# Fitting a minibinder to an acidic face of a (2Fe-2S)-binding protein

This site on a Bacteroidota (2Fe-2S)-binding protein poses a mixed chemical problem: its exposed hydrophobic side chains lie among carboxylates, which are costly to shield from water. All structures and binding effects here are predictions from modelled interfaces, not measurements.

Target sequence: MITIKVQDYSGEIKEIQAPTDMNLSLMELLKANEYPVLATCGGMALCATCHVKVEEGFENLSESGDDELDMIDTLPNAEFNSRLACQLRLKDNMDGMLVRLAADEQDV

Starting binder: LARLLRRIIRFARAMAEAPHHVEEEAGMSAEEFIEILREAYRFVLQNMPGARGKRIRRLLTKIYRQYAKWKKGRPVDRAELRRLIRDLARLQ

Computed backbone of the complex, before any changes:
């Protein structure tokens, strides 16, 4: 079990417990904890609905693949710390990671 | 853009060459660096949809990864930083 910190759209940060031995993605964890993540991508398709920004622990994550980066490039609010939560399998090195929900940020 | 990239390169060079004195060598704080990095990334995303802009965004993300290591007191990959700096300078 590891602790992941999640900042929602109100700005509130909560700590949630995450198993690392069940082959779960960060998207599945967020959905299971009732965060507003639409799993319309079917867990395999890269889509904007699971966009998060990694505010702490980015350096511990695997590098994004080309398909993930191409999808991120289509997002108007993308930043250098943008990831798609469906692409992040929960691992022990994510303990203490802070992610911020980004799929529904207003962007002009 | 050129001014933003020059400042990013200065910080990245300081991380590679003087990791214990980065802010002094770069002439900017870590907070300032992050603001500059964000501004550059956003500018390139909005204004440079082609291959050159995509390459710049990839280089900025790789520099951020090294910054995040440095911020935590972990060793940076100096050879990688030198490559990133060279590649970014060539794209100006």

The 92-residue binder sets helices 3 and 4 against the target's F58, L69, F80 and their acidic neighbours. Each step alters the best design so far, called the working design, and is compared with it.

## E to L at position 25, T to R at position 61

These changes are evaluated together and are predicted to help binding. On helix 4, T61 rests against target F58, whereas R61 reaches target L69 and F80 and hydrogen-bonds to the backbone of E79, F80 and S82, despite the target's like-charged R83 nearby. Elsewhere, binder R38 loses its salt bridge to target E79.

Position 25, on helix 2, has no steady target contact, so R61 is the likelier contributor, though it is not tested alone. Both changes are carried forward.

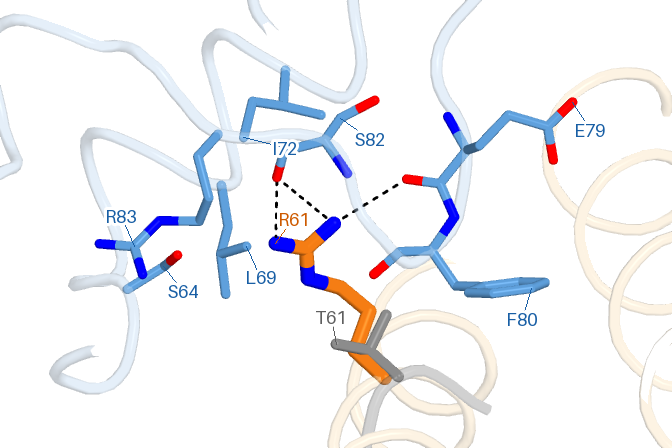
T to R at position 61 near target L69, E79, F80 and S82, with the old side chain gray, the new orange and target residues blue. Each close-up shows one of several predicted models, with close polar atoms joined by dashes; the text follows the consensus of the predictions, so the two can differ.

## K to D at position 54, R to K at position 58, A to M at position 68

When these helix 4 changes are introduced, the predicted complex is far weaker. Binder positions 54 and 58 lose their salt bridges to target D70, and K58 also leaves target L69 and D73 for D66. Binder M68 loses alanine's contact with target E59. Charge repulsion at the new aspartate may contribute, but the effects are not separated. None is kept.

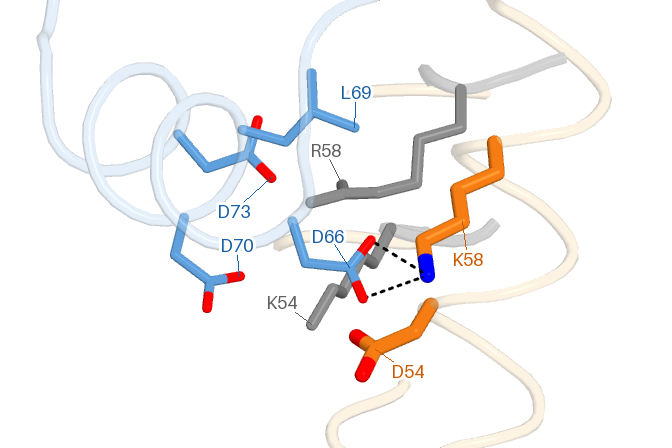
R to K at position 58 and K to D at position 54, near target D66, D70 and D73.

## K to Q at position 72

Predicted binding after this change is about the same. On helix 4, lysine forms a salt bridge with target E59, which glutamine only grazes. That bridge appears dispensable, although the working design keeps K72.

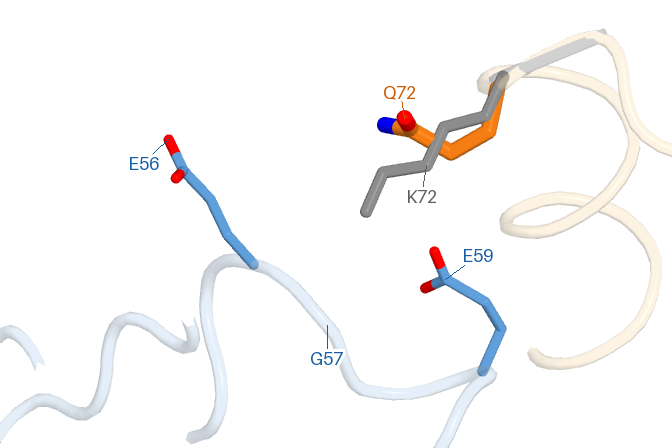
K to Q at position 72, near target E56 and E59.

## R to K at position 65

With lysine here, the binder is expected to hold the target much as before. Arginine's hydrogen bonds to the target backbone at E59 and L61 disappear, but packing against F58 and E59 persists. K65 also takes over binder K62's salt bridge to target E63. The change is not adopted.

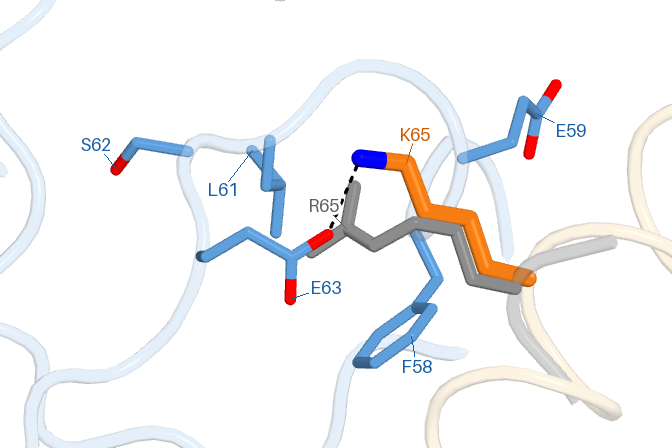
R to K at position 65, near target F58, E59 and E63.

## R to K at position 58

If the binder takes on this change alone, its predicted engagement is preserved. Lysine again trades target L69, D70 and D73 for D66, while binder Y41 gains a hydrogen bond to target D73. The earlier large loss therefore probably involves the change at binder position 54 or 68, or the combination. R58 stays.

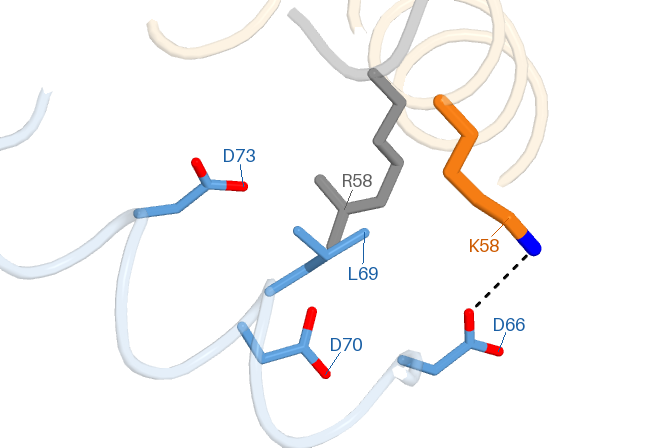
R to K at position 58, near target D66, L69, D70 and D73.

## Y to R at position 64

This variant is predicted to lower affinity sharply. The tyrosine on helix 4 lies against target F58 and F80, while arginine cannot be placed reliably. A flexible, charged chain is plausibly a poor substitute for a ring against these phenylalanines. Y64 is retained.

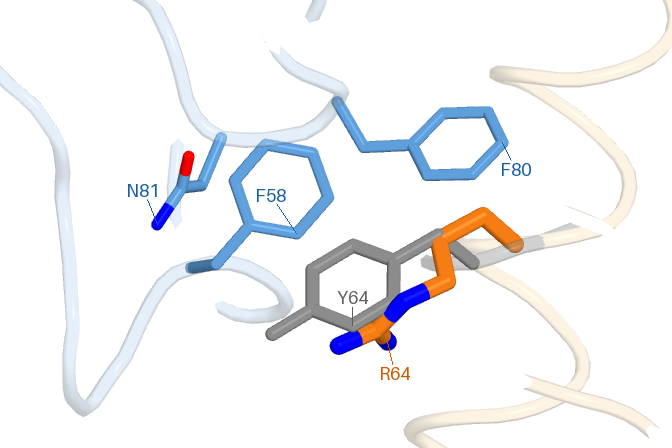
Y to R at position 64, near target F58 and F80.

## L to K at position 45

On evaluation, this helix 3 change neither helps nor hurts predicted binding. Leucine touches target D73 and A78. Lysine keeps the A78 contact and hydrogen-bonds to the target backbone at P76, apparently an even trade. The working design is unchanged.

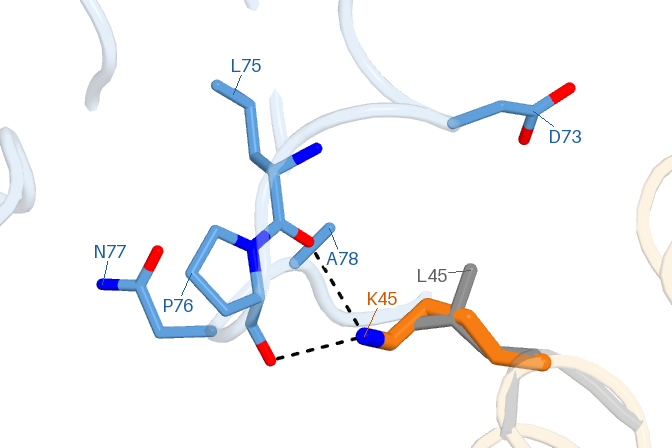
L to K at position 45, near target D73, P76 and A78.

## R to W at position 61

When tryptophan is introduced, the modelled complex is about as tight. The ring covers target L69 and F80 without arginine's backbone hydrogen bonds. Its broad surface may compensate, as may new salt bridges from binder R38 and K54 to target E79 and D66, respectively. R61 remains.

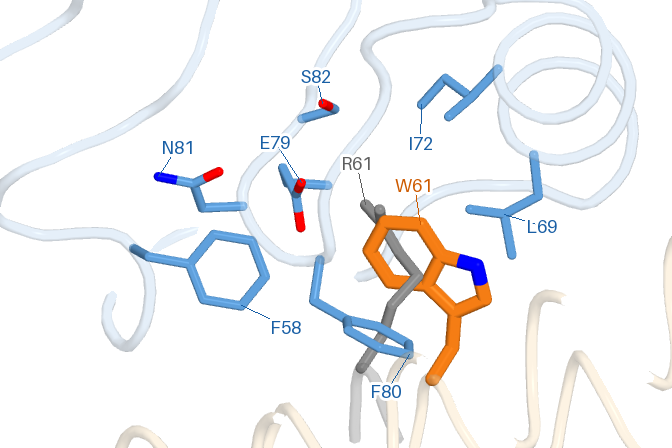
R to W at position 61, near target L69 and F80.

## Y to H at position 41, R to K at position 61

Computed binding after these changes is essentially the same. On helix 3, H41 keeps tyrosine's contact with target F80 but not E79. Binder K61 still lies against target L69 and F80, exchanging backbone hydrogen bonds for a salt bridge to D73. Its long chain may preserve the packing that matters. Neither change is kept.

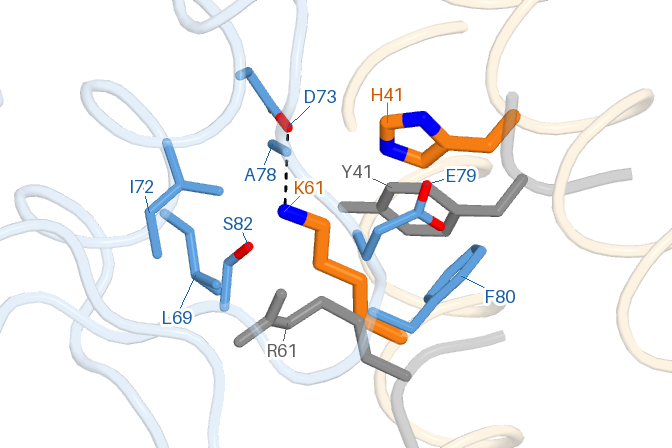
Y to H at position 41 and R to K at position 61, near target L69, D73 and F80.

## K to L at position 69

With leucine at this helix 4 position, the binder is predicted to hold the target more tightly. Both side chains lie against target E59 without a salt bridge, and binder K72 stops packing against that residue. The contacts do not explain the gain. The change joins the working design.

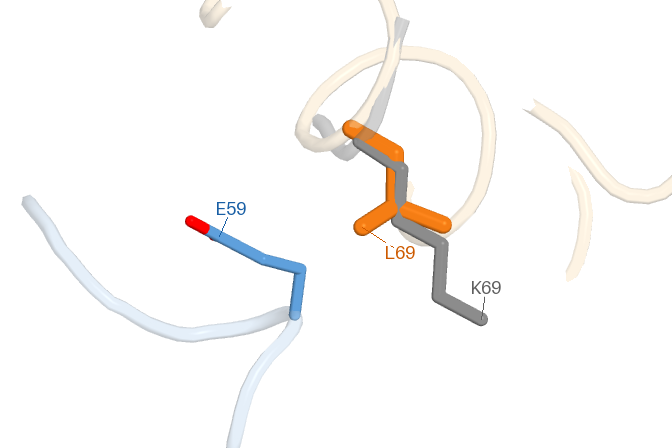
K to L at binder position 69, near target E59.

## L to P at position 1, V to T at position 44, R to D at position 86

If the binder takes on these changes, its engagement is expected to be enhanced. They sit at the N terminus, on helix 3 and on helix 5, without steady target contact before or after. Binder K72 gains a salt bridge to target E56 and packing against E59, but no direct cause is evident. All are carried forward.

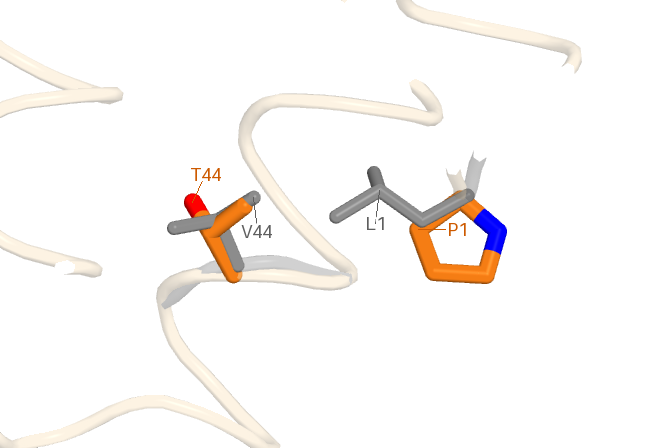
L to P at position 1 and V to T at position 44, with no target residue close enough to draw.

## R to I at position 38, K to L at position 54

This variant is computed to have much lower affinity. Binder R38 and K54 give up salt bridges to target E79 and D70, and their replacements touch target F80 and D73, respectively. Binder R65 also leaves target F58. Nonpolar contact seems not to repay the lost charge pairing, though neither change is isolated. Both are discarded.

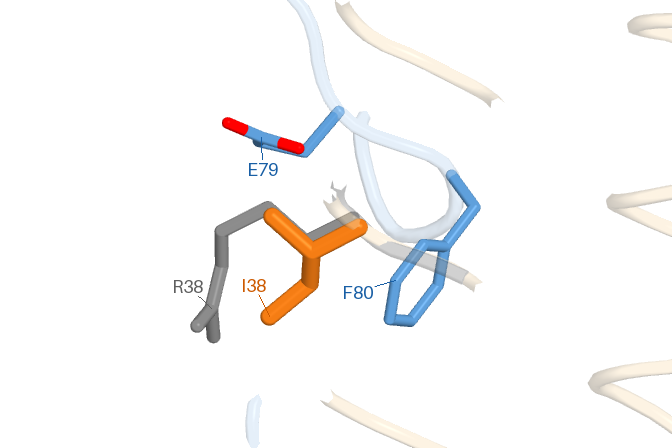
R to I at position 38, near target E79 and F80.

## R to L at position 65

Modelled binding after this change is about the same. Leucine lies against target F58 and E59, without arginine's hydrogen bonds to the E59 and L61 backbone. Together with the lysine variant, this suggests that packing suffices here. R65 stays.

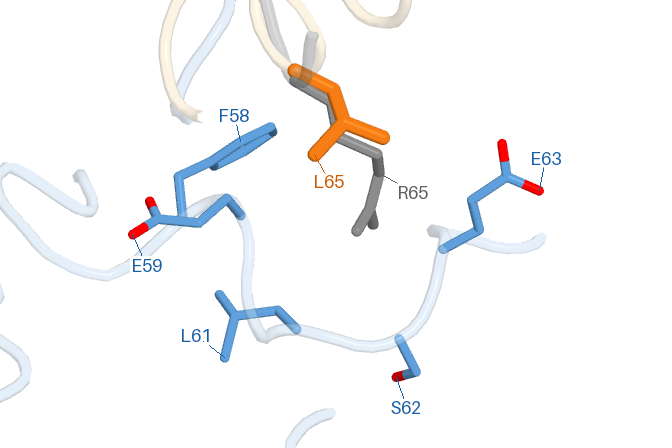
R to L at position 65, near target F58, E59 and L61.

## A to G at position 14, R to L at position 61

With this pair, the binder is predicted to hold the target far more loosely. Leucine keeps contact with target L69 and F80 but loses the backbone hydrogen bonds to E79 and S82. Tryptophan and lysine manage without those bonds, so leucine's shorter reach may matter. Glycine, which has no steady target contact, could also destabilize helix 1. Neither change is adopted.

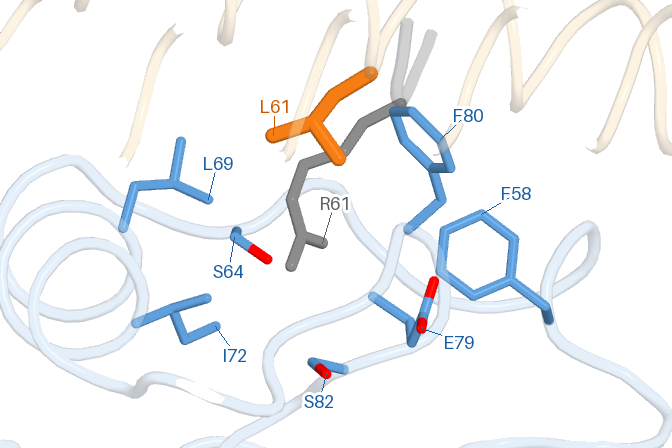
R to L at position 61, near target L69, E79, F80 and S82.

## R to H at position 57

If the binder takes on histidine here, its predicted engagement is severely impaired. Arginine on helix 4 forms a salt bridge with target D73, which the shorter, mostly neutral histidine scarcely reaches. Losing that pairing probably outweighs a new hydrogen bond from binder Y41 to the same aspartate. R57 is retained.

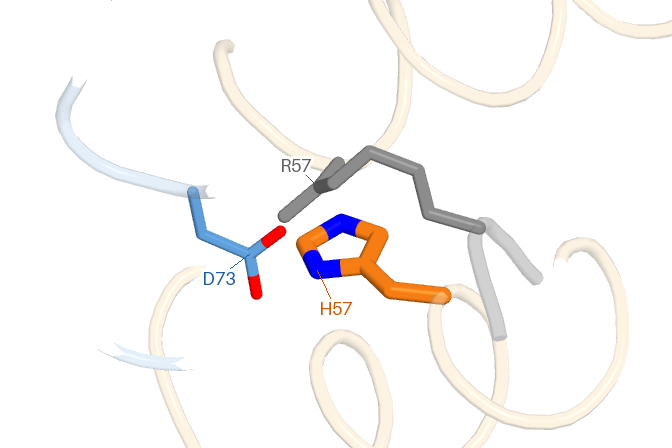
R to H at position 57, near target D73.

## R to N at position 61

This variant is predicted to lower affinity greatly. Asparagine hydrogen-bonds to the backbone of target F80, but loses arginine's packing against L69 and F80 and its bonds to E79 and S82. A short polar side chain seems unable to fill this space. R61 stays.

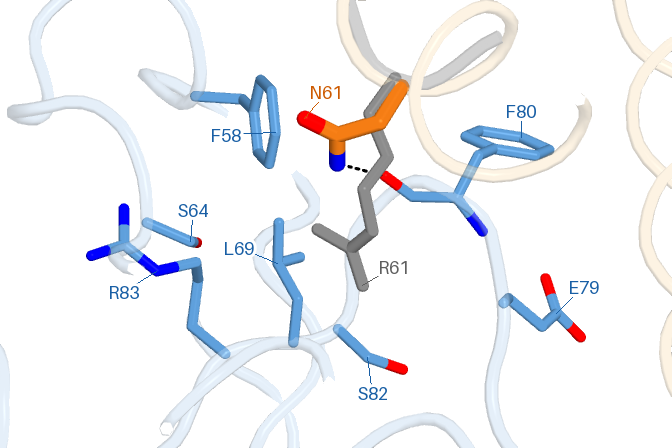
R to N at position 61, near target L69, E79, F80 and S82.

## The final design and what the target wants

The best design carries P1, L25, T44, R61, L69 and D86, and is predicted to bind far better than the starting binder, with a confidently modelled interface.

Final binder: PARLLRRIIRFARAMAEAPHHVEELAGMSAEEFIEILREAYRFTLQNMPGARGKRIRRLLRKIYRQYALWKKGRPVDRAELRRLIDDLARLQ

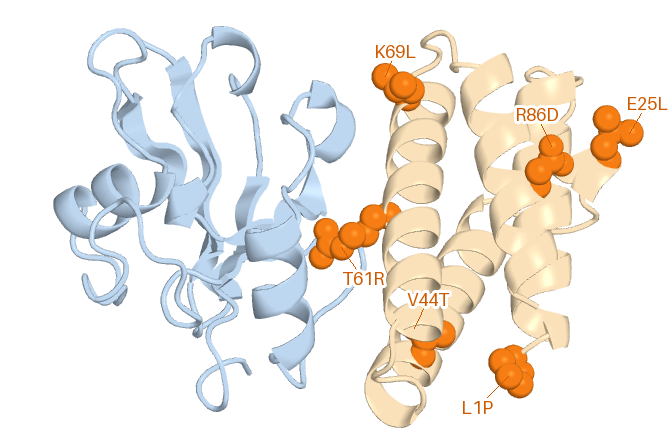
The final complex, with the target pale blue, the binder pale orange and side chains that differ from the start as orange spheres.

The predictions favor covering the target's F58, L69 and F80 with an aromatic residue at binder position 64 and a long or large one at 61. Arginine, tryptophan and, in a paired change, lysine all serve at 61. Around this patch they favor positive charge, most clearly binder R57 against target D73 and, less certainly, binder R38 and K54 against target E79 and D70. Leucine is preferred to lysine at binder position 69 for unclear reasons, while positions 45, 58, 65 and 72 tolerate the replacements tried.

The predictions disfavor arginine at binder position 64, a short side chain at 61, histidine at 57, and removing the charges at 38 and 54 together.